# Fitting an antibody to an NfeD-like domain

How do you cover a patch of valine, leucine and tryptophan when charged side chains and exposed backbone lie right beside it? Burying hydrocarbon pays, but every polar group that loses its water needs a new partner. That is the problem posed by our target, an NfeD-like C-terminal domain-containing protein from Actinomycetes. Every structure and change in binding here is predicted, not measured.

Here is the target: MVGRVGELIHPTRGQDGPGEVRVKVRGGTEIFLAWSEQPLRPGTSVLIVGSRGARAVDVVPWSDLPDPR

And here is the starting antibody Fv: VH: EVQLLESGGGLVQPGGSLRLSCAASGFTSGIPGSSWVRQAPGKGLEWVSSILQDADNIYYADSVKGRFTISRDNSKNTLYLQMNSLRAEDTAVYYCARPDDEDDDYLLQLVVWGQGTTVTVSS VL: QAVLTQPASLSASPGASASLTCTLRSGISVGNSLIYWYQQKPGSPPQYLLRYYSDSSKQQGSGVPSRFSGSKDASANAGILLISGLQSEDEADYYCMILHSRSYVFGGGTKLTVL

Backbone model:
């Protein structure tokens, strides 16, 4: 999973809670809970940098971030 | 045994065009994301372009945008780089690189590398 | 300003350790960076060594000896490649790379000499 790109479909809230990331994998698309250090908006392209188990991953921005919400 | 083999390099004048090919063999998975990386003589590595599984995921370095086009032919397991409006600073060895065979199409790792093909742009 | 900065050269003795740095530009946090390392010998293509994000999220390349390891120095905003027990065959150029702004960005490379 690490090193894959995904797109957030629900925002992350930093330490206040996860969002959701859609990731293309062999055989289709999967959705994981996504944690990040800072809040990220839906539609943000992200890189998966770690796994927390239980279908949860750590993500960082893959593209330049727009202004914060 | 997995292998990548670049071809199509050569000597070309400024303003000319070349098409590079990277043939993949020995892989048992589908066609993964694939990249071109170049190295000017005596210089470091410079990423040029990448293509993921679909055409909506094509990326270029600023130095080549509008001049180079990455593409692939899945039926031939071959990656291409069409280089137009070539300049002296495009002179380099061009490598193709991709994830290992057991990785999927969306992994952005540059693990397997070809031997390179040399492009010289000179009057 | 370069996105990644590596020293041009580094020398170390056989059996010693070499610590190769890859410093990120101000505004890009090493803590948020997945750092890849490559070795290149003259006349050969680069070879993947390892990637490092954290101790719980790292990968050693196939066949790469365990004396190669990655880490980070947050105070210096730098990725680190540590090569311990240096051998003469470790003499090579070493590149770091990150994925940033939909781009692959390489450092300028470090020539490691083993004397």
């Amino acid at each position: 999973m690490v090193g894959r790109v995904g797109e957030l479909i629900h925002p992350t809230r930093g330490q206040d809670g996860p969002g959701e990331v859609r990731v293309k994998v062999r055989g289709g698309t999967e959705i994981f809970l996504a944690w990040s250090e800072q809040p990220l908006r839906p539609g943000t392209s992200v890189l998966i940098v770690g796994s927390r188990g239980a279908r949860a991953v750590d993500v960082v921005p893959w593209s330049d971030l727009p202004d914060p919400r | 045994e997995v292998q990548l083999l670049e071809s199509g390099g050569g000597l070309v004048q400024p303003g000319g065009s070349l098409r590079l090919s990277c043939a993949a063999s020995g892989f048992t998975s589908g066609i993964p994301g694939s990249s071109w990386v170049r190295q000017a003589p005596g210089k470091g590595l410079e990423w040029v372009s990448s293509i993921l599984q679909d055409a909506d995921n094509i990326y270029y370095a600023d130095s080549v945008k509008g001049r180079f086009t990455i593409s692939r032919d899945n039926s031939k397991n071959t990656l291409y780089l069409q280089m137009n409006s070539l300049r002296a600073e495009d002179t380099a060895v061009y490598y193709c690189a991709r994830p290992d065979d057991e990785d999927d199409d969306y992994l952005l790792q540059l693990v397997v590398w070809g031997q390179g093909t040399t492009v010289t742009v000179s009057s | 300003q370069a996105v990644l900065t590596q020293p041009a050269s580094l020398s170390a003795s056989p059996g010693a350790s070499a610590s190769l740095t890859c410093t990120l530009r101000s505004g890009i946090s090493v803590g948020n960076s997945l750092i890849y390392w490559y070795q290149q010998k003259p006349g050969s293509p680069p070879q993947y060594l390892l990637r490092y994000y954290s101790d719980s999220s790292k990968q050693q390349g196939s066949g790469v000896p365990s004396r190669f390891s990655g880490s980070k120095d947050a105070s210096a905003n730098a990725g680190i490649l540590l090569i311990s027990g240096l051998q003469s065959e470790d003499e090579a150029d070493y590149y770091c790379m990150i994925l940033h702004s939909r781009s692959y960005v390489f450092g300028g490379g470090t020539k490691l000499t083993v004397l």

Binder residues are labelled heavy or light and numbered sequentially along each chain; unlabelled residues are the target's. Each step mutates the baseline, the best design so far.

## Heavy D101G and light S103Y

We begin in the CDR3 loops, where heavy Asp101 has no steady contact and light Ser103 grazes Trp62. These mutations probably impair binding severely, the prediction says. No reliable complex emerges, so contacts cannot tell us why.

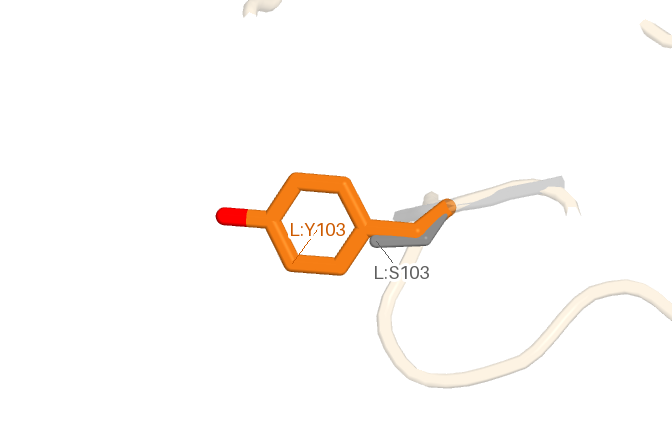
Light S103Y on the baseline pose, with old side chain gray, new orange, and no target residue (blue elsewhere) close enough to draw. Throughout, dashed lines are the polar contacts of just the one model drawn; only those that persist from model to model count as bonds in the text.

## Heavy D54P, heavy Y106N and light L99F

Heavy Asp54 forms a salt bridge with Lys24, heavy Tyr106 leans on that lysine, and light Leu99 touches Leu47 and Trp62. If these mutations are introduced, binding is predicted to weaken. The variant's placement is uncertain, but proline cannot keep the salt bridge, a plausible cost.

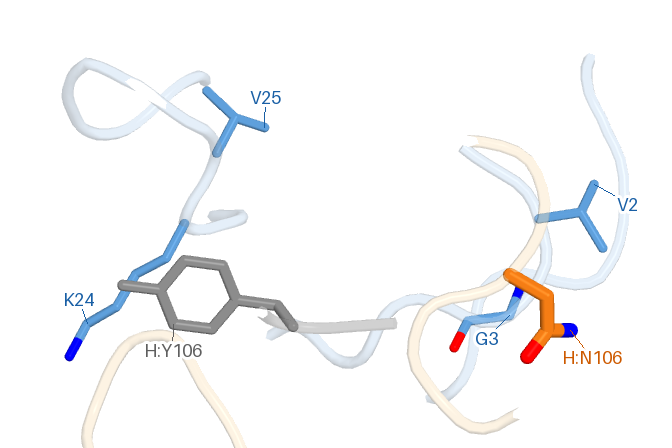
Heavy Y106N on the baseline pose, near Val2 and Lys24.

## Heavy Y106D, light N32R and light L99P

Heavy Tyr106, on Lys24, and light Leu99, on Leu47 and Trp62, change again, now with light Asn32, which touches Val60. In the model, this trio strengthens binding, and it becomes our baseline.

Light Arg32 pairs with Glu37, light Pro99 keeps the leucine's partners, and heavy Asp106 meets Val2. Heavy Asp105 gains backbone hydrogen bonds to Met1 and Val2. Together, these apparently outweigh CDR-H3's lost bonds to Arg4 and Gly3.

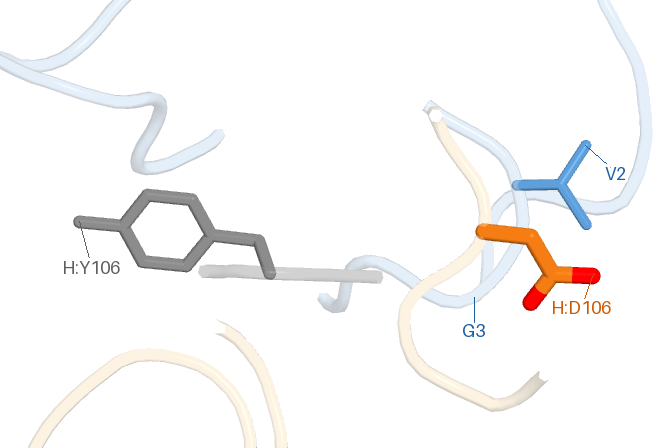
Heavy Y106D beside Val2 and Gly3.

## Heavy D54R and light S57L

Heavy Asp54 holds Lys24, while light Ser57 hydrogen-bonds to the backbone of Val49. Engineer these mutations in, and the target is expected to find a far looser partner. We get no trustworthy pose, but arginine would face a like charge, and leucine's side chain cannot hydrogen-bond.

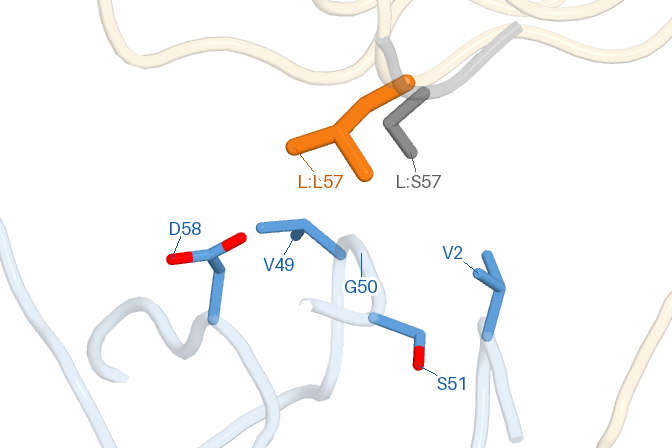
Light S57L on the baseline pose, near Val49 and Gly50.

## Heavy S29A, Q53R and L107F

Heavy Ser29 brushes Arg26, heavy Gln53 bonds to the backbone of Val5 and Lys24, and heavy Leu107 rests on Arg4. These mutations probably reduce modelled binding.

Heavy Arg53 sits near Arg4, suggesting repulsion. Heavy Phe107 only skims Gly3, heavy Ala29 holds nothing, and heavy Asp54 loses its salt bridge.

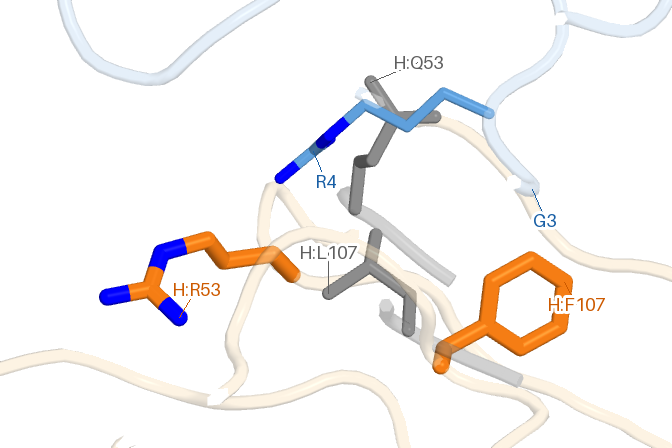
Heavy Q53R and L107F with Gly3 and Arg4.

## Heavy Q53A, heavy D106W and light S26W

Heavy Gln53 has those backbone bonds, heavy Asp106 touches Val2, and light Ser26 has no steady partner. If we introduce this set, predicted binding weakens.

The pose shifts, and heavy Trp106 spreads across Arg4, Lys24 and Val25. New salt bridges form nearby, but perhaps cannot repay the backbone bonds lost by heavy Ala53 and heavy Asp105.

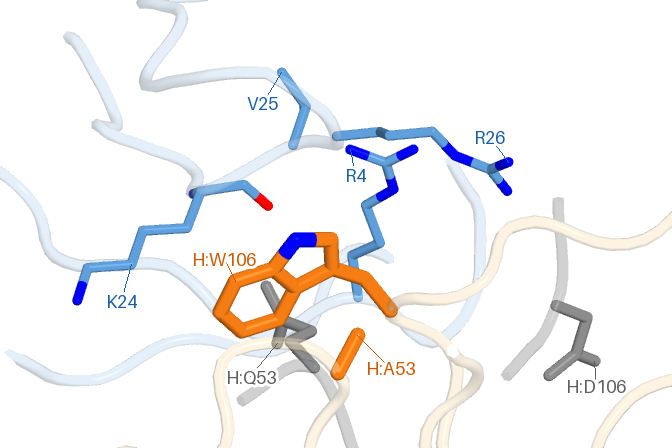
Heavy D106W and Q53A with Arg4, Lys24, Val25 and Arg26.

## Heavy Q53P and light S103A

Again we replace the backbone-binding heavy Gln53, along with light Ser103 at the fringe of Trp62. This pair weakens computed binding.

Neither new residue holds the target, the pose moves, and light Arg102 loses its backbone bond to Trp62. Proline's inability to donate hydrogen bonds may contribute.

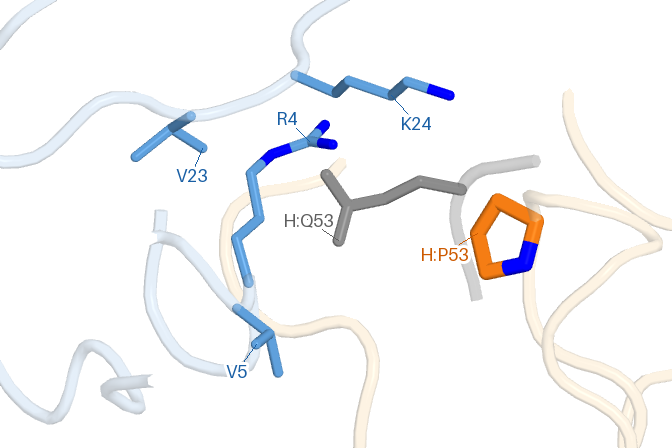
Heavy Q53P near Val5 and Lys24.

## Heavy Q53E, light S101N and light R102K

Heavy Gln53 starts from the same bonds. Light Ser101 hydrogen-bonds to Asp64, and light Arg102 to Ser45 and the Trp62 backbone. With these mutations built in, the target is predicted to find a tighter partner, and we carry all three forward.

Heavy Glu53 pairs with Arg4 and bonds to the Arg26 backbone. Light Asn101 and light Lys102 both bond to the Trp62 backbone. Charge matching is a likely contributor, since an acid now sits where arginine faces Arg4 in our earlier variant.

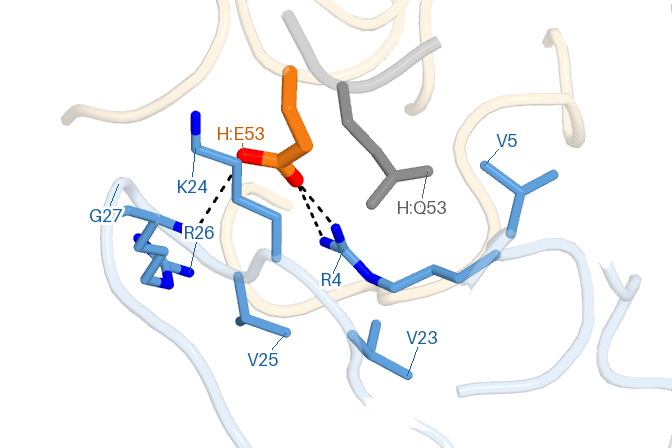
Heavy Q53E with Arg4, Lys24 and Arg26.

## Light R32K, Y53F and S103G

Light Arg32 engages Glu37 and Val60, light Tyr53 covers Val49, and light Ser103 grazes Trp62. These mutations probably impair binding greatly, by prediction.

Light Phe53 still covers Val49, but light Lys32 makes no salt bridge, and CDR-L3 loses its backbone bonds to Trp62. Lysine's shorter reach or glycine's flexibility could be responsible.

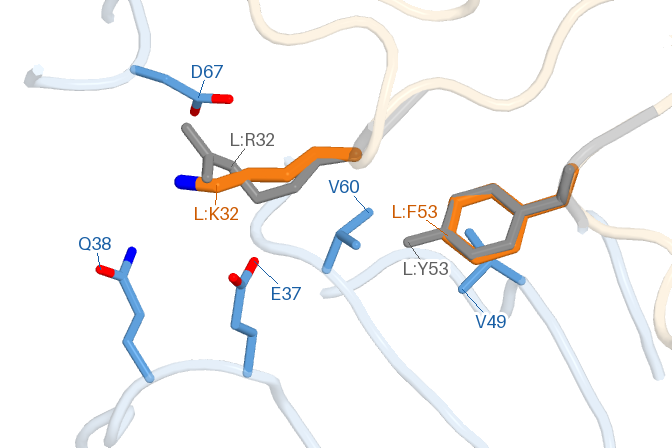
Light R32K and Y53F with Glu37, Val49 and Val60.

## Heavy D54F, heavy D106F and light S57N

The outgoing residues contact Lys24, Val2 and the Val49 backbone, respectively. If these mutations go in, binding is expected to fall sharply. The complex cannot be placed with confidence, though trading two acids for rings near basic residues plausibly hurts.

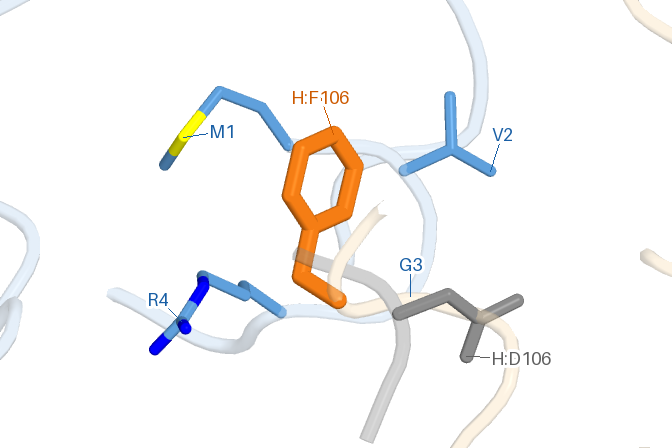
Heavy D106F on the baseline pose, near Val2 and Arg4.

## Light L34F, N101V and K102M

Light Leu34 lies against Val2 and Leu47, while light Asn101 and light Lys102 hold the Trp62 backbone. This combination greatly weakens predicted binding. Without a dependable structure, crowding by phenylalanine and a less polar CDR-L3 remain guesses.

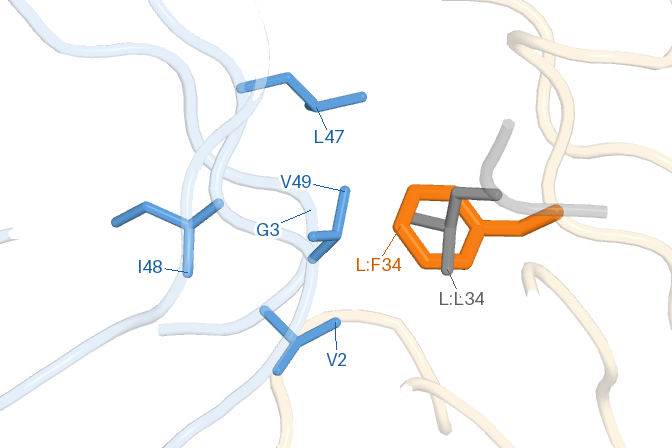
Light L34F near Val2 and Leu47.

## Heavy E53A, heavy D106F and light K102N

Heavy Glu53 pairs with Arg4, heavy Asp106 touches Val2, and light Lys102 lies along Trp62 and Ser63. Make these changes, and the modelled target finds a looser partner.

In a shifted pose, heavy Phe106 rests on Arg4 and light Asn102 bonds to Trp62, but heavy Ala53 holds nothing. The missing salt bridge likely matters.

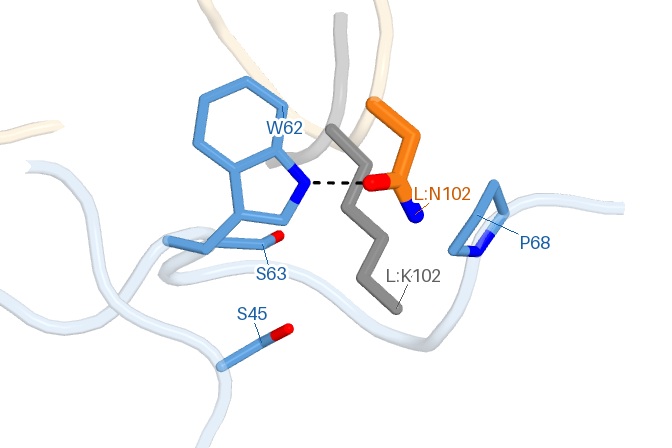
Light K102N beside Trp62 and Ser63.

## Heavy D106Y, light S54T and light P99L

Two starting residues return, replacing heavy Asp106 on Val2 and light Pro99 on Leu47 and Trp62. Light Ser54 has no stable contact. The set probably impairs computed binding by a wide margin.

Heavy Tyr106 turns to Arg4 and Val25, and light Leu99 keeps the proline's partners, but light Leu34 leaves Leu47. Disturbed packing among neighbours may be the cost.

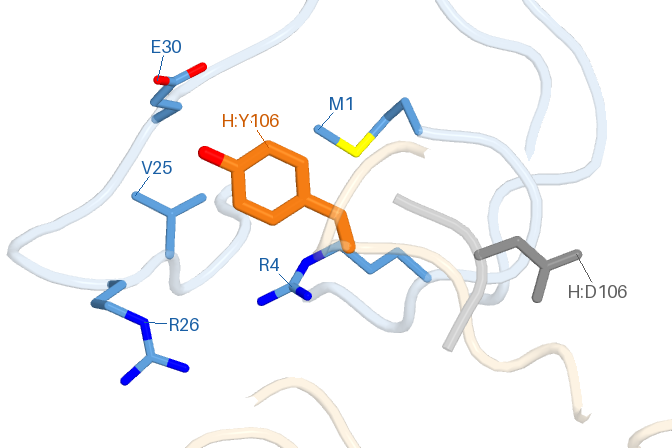
Heavy D106Y with Arg4, Val25 and Arg26.

## Heavy N57D and L108F

Heavy Asn57 only brushes Val5 and Lys24, and heavy Leu108 now lacks a steady contact. If both mutations are introduced, binding is predicted to improve, giving a new baseline.

Heavy Asp57 forms a salt bridge with Lys24, heavy Phe108 spans Gly3, Val5, Leu47 and Trp62, and heavy Leu107 gains a backbone bond to Gly3. Two underused positions now seem to match their surroundings, though we cannot divide the credit.

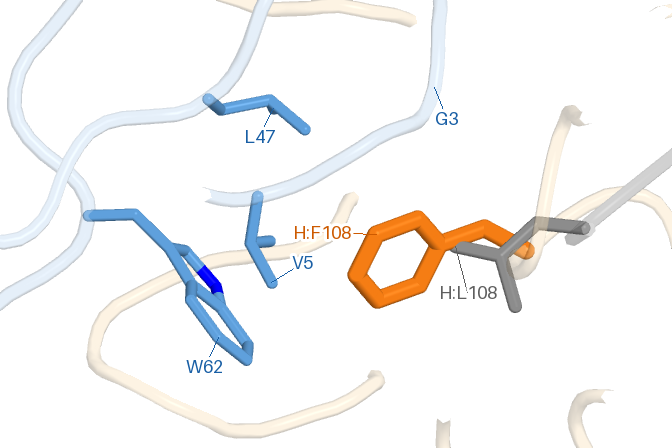
Heavy L108F with Gly3, Val5, Leu47 and Trp62.

## Heavy D106Y and light K102R

Heavy Asp106 now sits against Gly3, and light Lys102 against Trp62 and Ser63. These reversions weaken modelled binding.

Light Arg102 gains a salt bridge with Asp67, yet heavy Tyr106 scarcely reaches Val2. Heavy Leu107 and light Asn101 lose their bonds to the target's backbone, which may outweigh that gain.

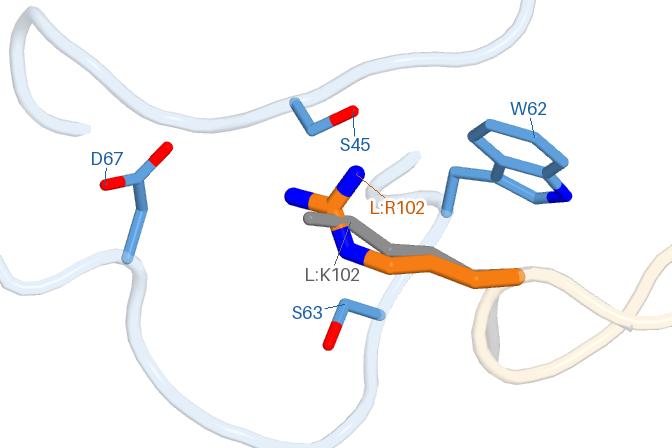
Light K102R with Trp62, Ser63 and Asp67.

## Light R51S and Y53F

Light Arg51, in the framework, touches Val2, and light Tyr53 touches Val49. With both mutated, the target is expected to find an essentially unchanged partner, so the baseline stays.

Light Ser51 lets go, while light Phe53 keeps Val49 and adds Val60. Perhaps the effects cancel.

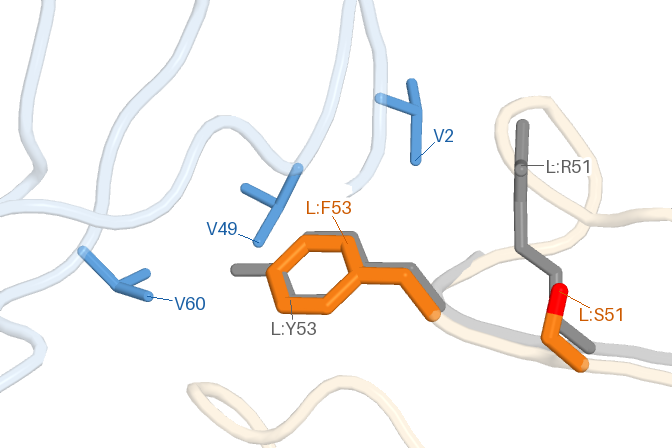
Light Y53F and R51S with Val2, Val49 and Val60.

## What this target wants

The best design carries heavy Q53E, N57D, Y106D and L108F with light N32R, L99P, S101N and R102K. Its interface is confidently modelled, and its predicted binding is far better than the starting antibody's.

Here is its sequence: VH: EVQLLESGGGLVQPGGSLRLSCAASGFTSGIPGSSWVRQAPGKGLEWVSSILEDADDIYYADSVKGRFTISRDNSKNTLYLQMNSLRAEDTAVYYCARPDDEDDDDLFQLVVWGQGTTVTVSS VL: QAVLTQPASLSASPGASASLTCTLRSGISVGRSLIYWYQQKPGSPPQYLLRYYSDSSKQQGSGVPSRFSGSKDASANAGILLISGLQSEDEADYYCMIPHNKSYVFGGGTKLTVL

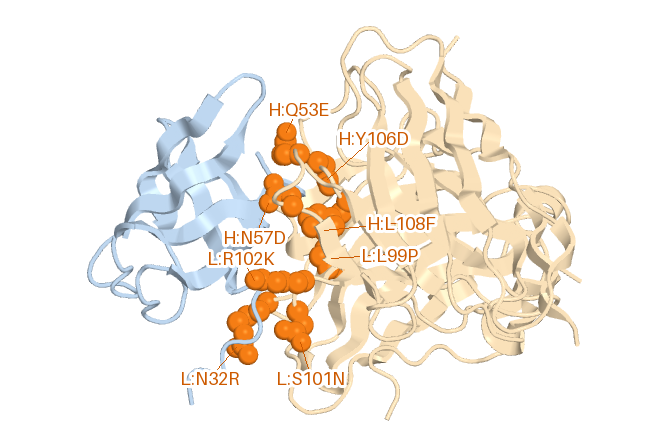
The final complex, with target pale blue, binder pale orange and mutated side chains as orange spheres.

Because mutations always come in groups here, our lessons are inferences. The predictions favor acids facing the basic residues: heavy Glu53 and Asp105 at the target's Arg4, and heavy Asp54, Asp56 and Asp57 around its Lys24. They favor a hydrophobic center, with heavy Phe108 over Val5, Leu47 and Trp62, light Leu34 and light Pro99 on Leu47, and a ring at light 53 on Val49.

Around that center, they favor light Arg32 reaching an acid, finally Asp67, and light Lys102 lying along Trp62. Heavy Leu107, light Ser57 and light Asn101 supply hydrogen bonds to the target's backbone.

They disfavor designs that remove heavy Asp54, put arginine, alanine or proline at heavy 53, or return an aromatic ring to heavy 106. When a side chain offers you a new contact, check what its neighbours give up.